Biochemist: A cysteine sits on a target helix among small alanines and a glycine, right under our 68-residue minibinder. The target is an OsmC family protein from Corynebacterium.

Its sequence is MEEHLLAAVAGCSAVDVDIVTSRRAEPESFEVHVEGDRVSEDGASRLSEVRVGFDLSFPDTPEGNQARKLGDNLIRISHEKDCTVSRTVENPTRVKFSNDSKWLPCVFARHAVSLRG

The binder starts as SLSKEFRKLFQYPAEKLGFLIERVGGSEKMLKKFEKLRRALNEPSGDMSEIVEDFFEVFREIREKRRR

Structural biologist: The binder lays its first and third helices against that stretch, around target C12. Every structure and binding effect here is computed, not measured. We compare each design with the best so far, the reference.

Biochemist: My colleague thinks F59→H weakens binding. Does it?

Structural biologist: No, predicted binding is far stronger, making this the reference. In the third helix, histidine keeps phenylalanine's contacts with target A14, V15, D18 and F30, loses G117, and adds a hydrogen bond to D18. A ring that both packs and satisfies a carboxylate probably suits this partly polar spot.

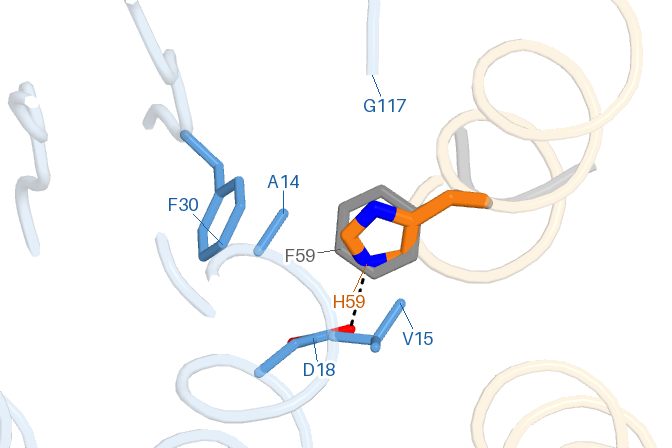
F59→H beside target A14, V15, D18 and F30, with the old side chain gray, the new one orange and target residues blue. These views use one predicted model apiece and draw its polar contacts as dashes; a bond that most other predictions lack is treated as absent in the text.

Biochemist: Can K8→R out-bind the reference?

Structural biologist: No, the predictions tie, so lysine stays. Neither side chain at this first-helix position touches the target steadily.

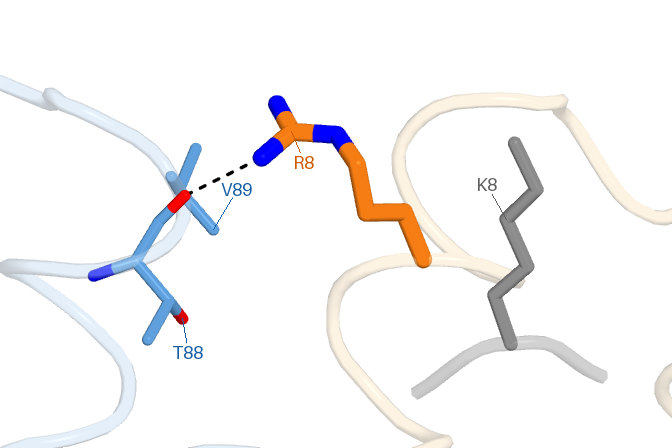
K8→R near target T88 and V89.

Biochemist: Should R23→P go into affinity maturation?

Structural biologist: No, it is predicted to undermine binding badly. The arginine hydrogen-bonds to target S22 and the backbone of I19. Proline cannot donate those bonds and may distort the first helix, though no reliable bound arrangement emerges to show it.

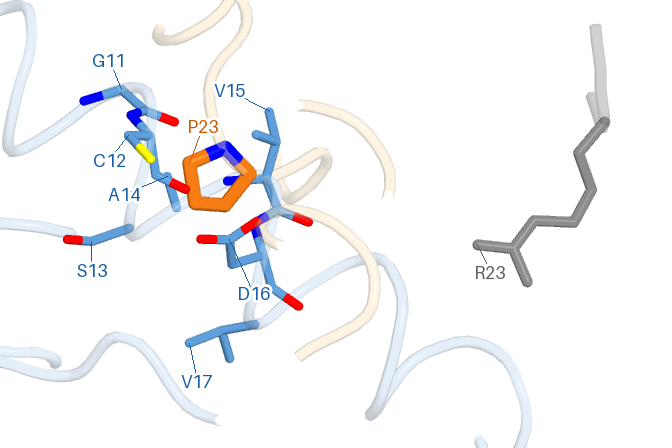
R23→P overlaid on the earlier design's pose, with target residues G11 through V17.

Biochemist: Could L2→Y, L9→I, G26→A and K65→Y together cost some grip?

Structural biologist: Yes, the modelled grip loosens. Binder position 2 loses target M1, while position 9 trades glancing contacts with target L5 and A8 for V85. Positions 26 and 65 remain off the interface. Binder K16, F19 and L20 all lose target I19, which may matter, but no swap can be singled out.

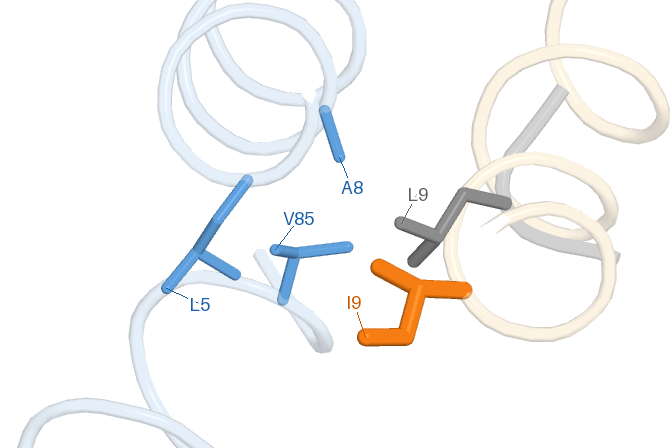
L9→I with target L5, A8 and V85.

Biochemist: True or false: a design with L2→A, S3→D, F10→L and R63→L binds about as well as the reference?

Structural biologist: False, it is predicted to bind better and becomes the reference. Binder A2 and L10 retain target M1 and A8, respectively, and D3 has no steady partner. Position 63 keeps target F30 and exchanges D18 for F108 and A109, greasy neighbors that plausibly suit leucine. The whole binder shifts, and the credit belongs to the set.

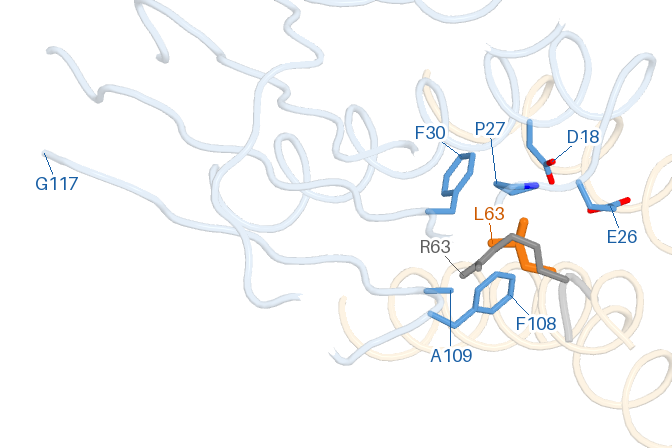
R63→L with target D18, F30, F108 and A109.

Biochemist: My colleague expects F6→A to bind more poorly. Your opinion?

Structural biologist: It binds more strongly in the prediction, so we carry it forward. Phenylalanine lies against target H4 and A8, alanine against H4 and L5. Binder D3 now hydrogen-bonds to target H4 and the M1 backbone, although binder S49 loses its bond to H4. Removing bulk may let the first helix settle closer.

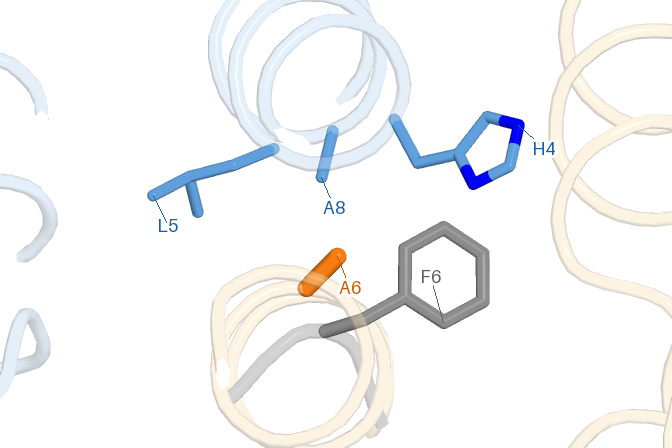
F6→A with target H4, L5 and A8.

Biochemist: Can E5→M beat that reference?

Structural biologist: No, it is a computed tie, and glutamate stays. Methionine keeps target L5, reaches V89 and removes a like-charge pairing with E90. Binder H59 loses contact with target H111, perhaps offsetting any benefit.

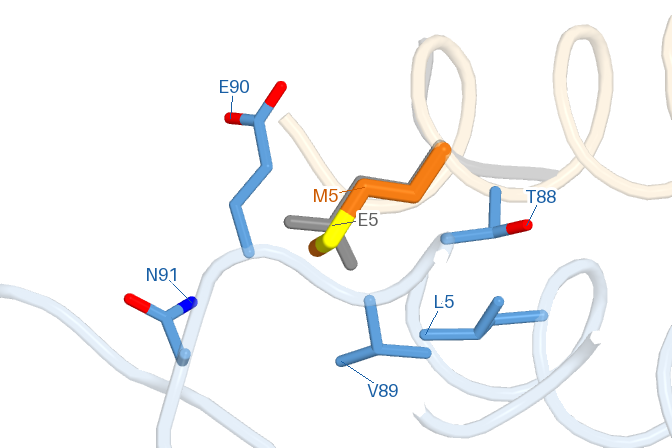
E5→M with target L5, V89 and E90.

Biochemist: Should D3→I, K8→Y, L20→Y and R67→V advance together?

Structural biologist: No, predicted binding is far worse, with no trustworthy placement on the target. Isoleucine cannot make D3's hydrogen bonds, and the other swaps alter residues resting on target T88, I19 and F108, respectively. Any of them could contribute.

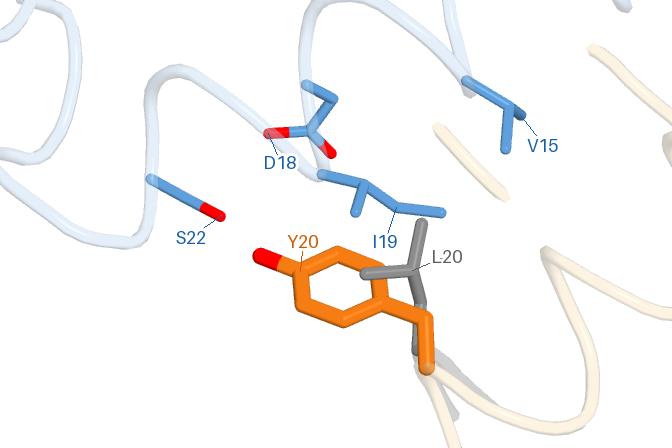
L20→Y overlaid on the earlier design's pose, with target V15, D18, I19 and S22.

Biochemist: Could K8→R loosen the grip of the present reference?

Structural biologist: No, the expected grip is unchanged, and we keep lysine. It now touches target T88, whereas arginine forms a salt bridge with E90. Exposed salt bridges often gain little over contact with water, which may apply here.

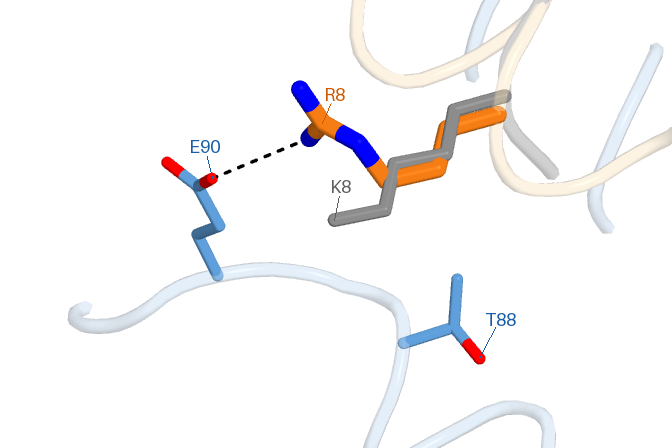
K8→R with target T88 and E90.

Biochemist: I claim that combining A2→Y, D3→E, H59→K and L63→R leaves binding about equal. True?

Structural biologist: False, it is predicted to be far worse, and the complex is too uncertain to read. The swaps alter the contacts at the target's N-terminus, remove the histidine that now hydrogen-bonds to target D18 and H111, and put charge where leucine meets target F30 and F108. Their effects cannot be separated.

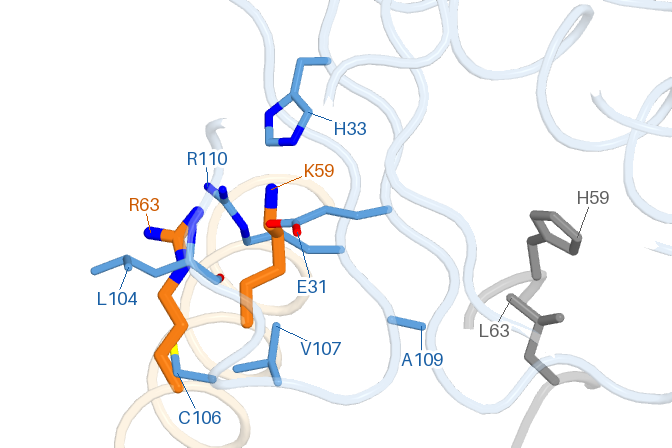
H59→K and L63→R overlaid on the earlier design's pose, with target E31, H33, V107 and A109.

Biochemist: Is my colleague right that E5→H binds more poorly?

Structural biologist: No, predicted binding is comparable, and the reference stands. Histidine keeps target L5 and E90 and adds T88. Again, removing the negative charge brings no evident gain.

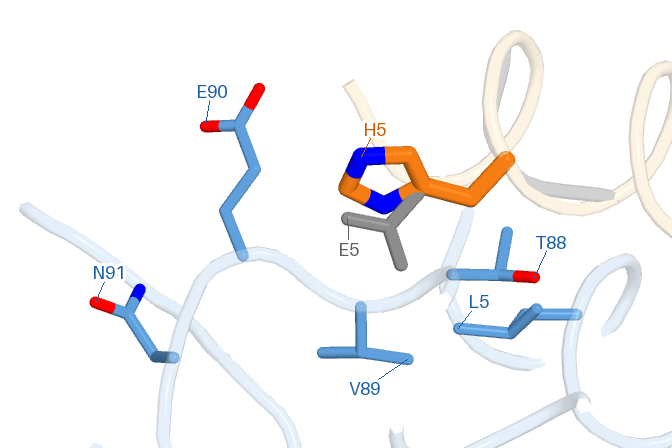
E5→H with target L5, T88 and E90.

Biochemist: Can V52→T outdo the reference?

Structural biologist: No, they tie in the model, so valine remains. Both sit against target A7 from the third helix, and threonine's similar branched shape probably suffices.

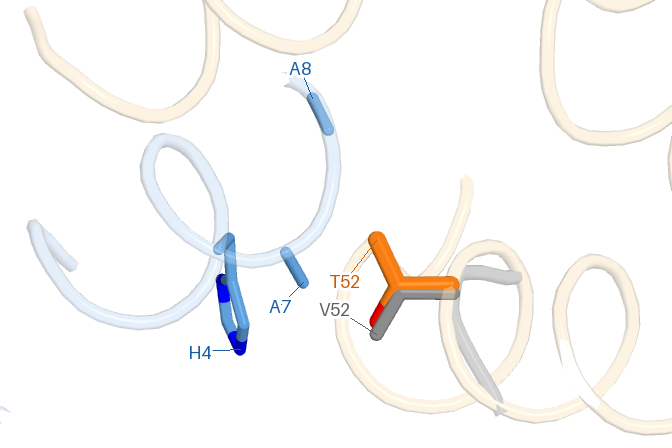
V52→T with target H4, A7 and A8.

Biochemist: Does R67→K belong in the maturation round?

Structural biologist: It is optional, since predicted binding seems unaffected, and we retain arginine. Either long side chain lies against target F108, suggesting the guanidinium group is dispensable.

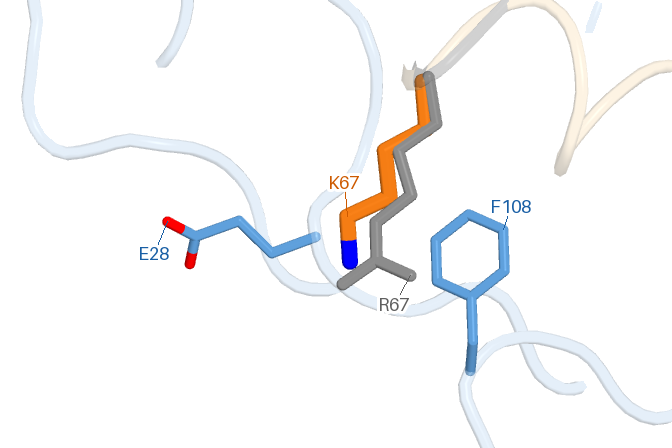
R67→K with target E28 and F108.

Biochemist: Could A2→Y, E5→I, K8→R and L63→R weaken the hold?

Structural biologist: Yes, the predicted hold weakens. Tyrosine gives up target M1 but reaches L5 and L47, hydrogen-bonding to the latter's backbone. Binder I5 and R8 both touch target T88. Binder R63 abandons target F30 and F108 for D18, and H59 also loses F30. I suspect that lost aromatic contact, but position 63 is not changed alone.

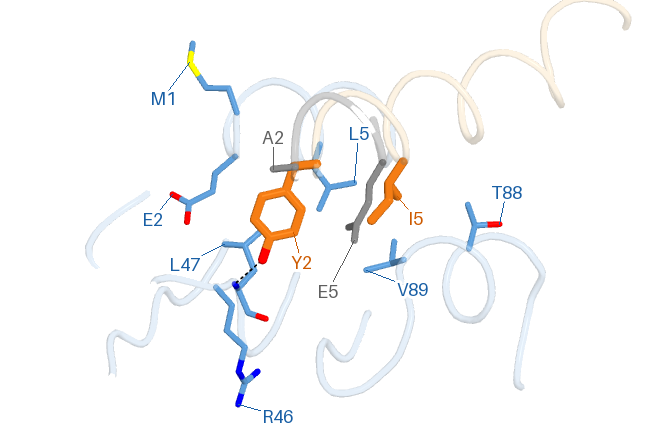
A2→Y and E5→I with target M1, E2, L5, L47 and T88.

Biochemist: True or false: D3→E, E5→M, L9→I and K65→Y together match the reference?

Structural biologist: False, computed binding is worse. Binder E3 preserves aspartate's bonds, M5 adds target V89, I9 trades target V85 for C12, and Y65 stays off the interface. Those contacts hardly explain the decline, though binder H59 does lose its hydrogen bond to target H111.

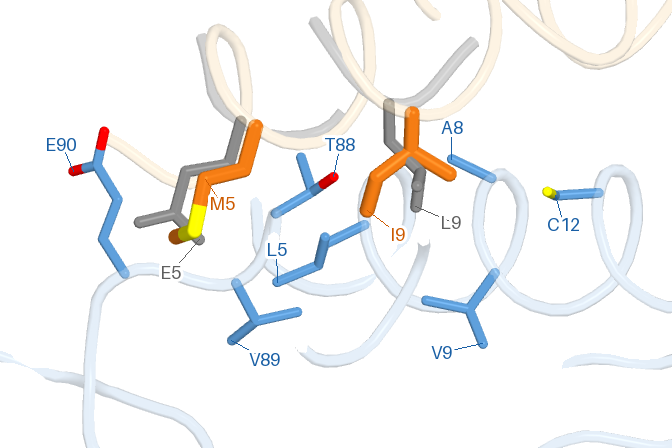
L9→I and E5→M with target L5, A8, V9, C12 and V89.

Biochemist: My colleague suspects L9→I alone weakens binding. Does it?

Structural biologist: No, the prediction is comparable, and leucine stays. Isoleucine keeps target A8 and V9 while losing V85 and T88, so those last contacts seem expendable. This swap alone does not account for the previous decline.

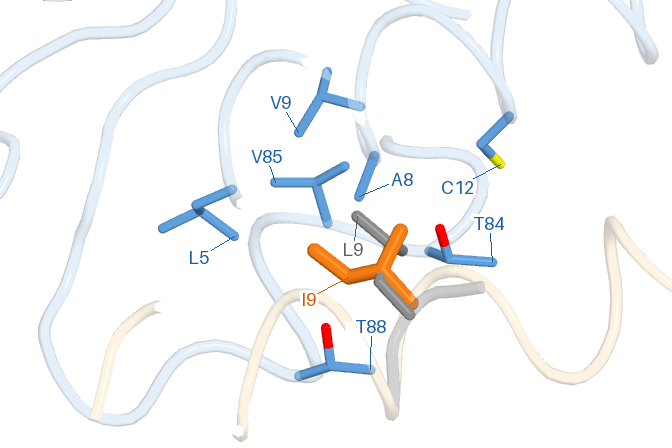
L9→I with target A8, V9, V85 and T88.

Biochemist: Can S49→N out-bind the reference?

Structural biologist: No, a tie is predicted, so we keep serine. Both touch target H4 from the third helix, and asparagine adds a hydrogen bond to it. That bond may merely replace one with water.

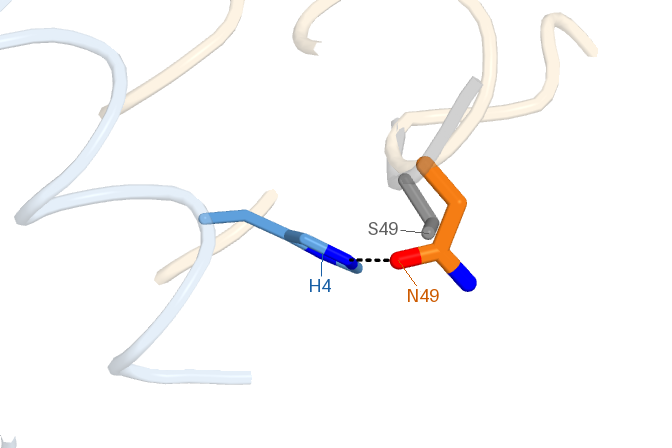
S49→N with target H4.

Biochemist: Should L20→V go into maturation?

Structural biologist: No, it is predicted to damage binding severely, leaving no dependable docked structure. Leucine reaches from the first helix to target I19. Valine is shorter and less comfortable in a helix, so lost reach or altered helix packing could be responsible.

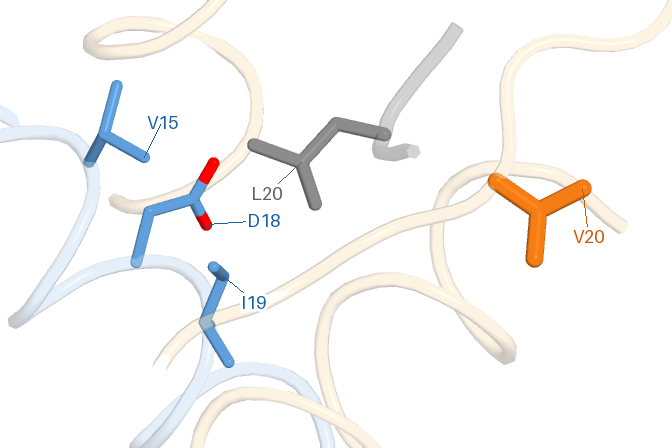
L20→V overlaid on the earlier design's pose, with target V15, D18 and I19.

Biochemist: Which design is best overall?

Structural biologist: The one carrying L2→A, S3→D, F6→A, F10→L, F59→H and R63→L. It is predicted to bind far better than the start, with a confidently modelled interface.

Its sequence is SADKEARKLLQYPAEKLGFLIERVGGSEKMLKKFEKLRRALNEPSGDMSEIVEDFFEVHREILEKRRR

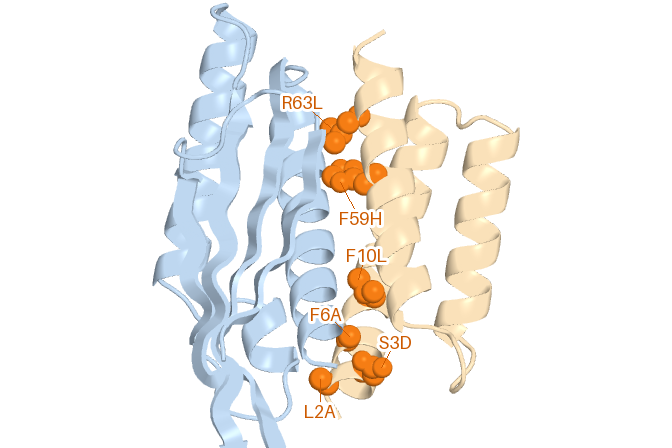
The final complex, with the target pale blue, the binder pale orange and side chains that differ from the start as orange spheres.

Biochemist: So what does this target want from a binder?

Structural biologist: The predictions favor a hydrophobic center with well-placed polar partners. Binder L9, L10, P13, V52, F55 and F56 cover the target helix from A7 to V15, while binder K16 and R66 form salt bridges with target D16 and with D18 and E26, respectively. The clearest single gains are histidine at binder position 59, bonding to target D18, and a small alanine at 6, beside target H4 and L5.

They also favor keeping binder L20 against target I19 and binder R23 by target S22. Binder D3 near the target's N-terminus and L63 on target F30 and F108 look useful, though neither is isolated. Binder positions 5, 8, 9, 49, 52 and 67 tolerate the single swaps tried, without predicted gain. Avoid proline at 23, valine at 20 and a bulky phenylalanine at 6, and be wary of tyrosine at 2 or 65 and arginine at 63, which fare poorly in combinations.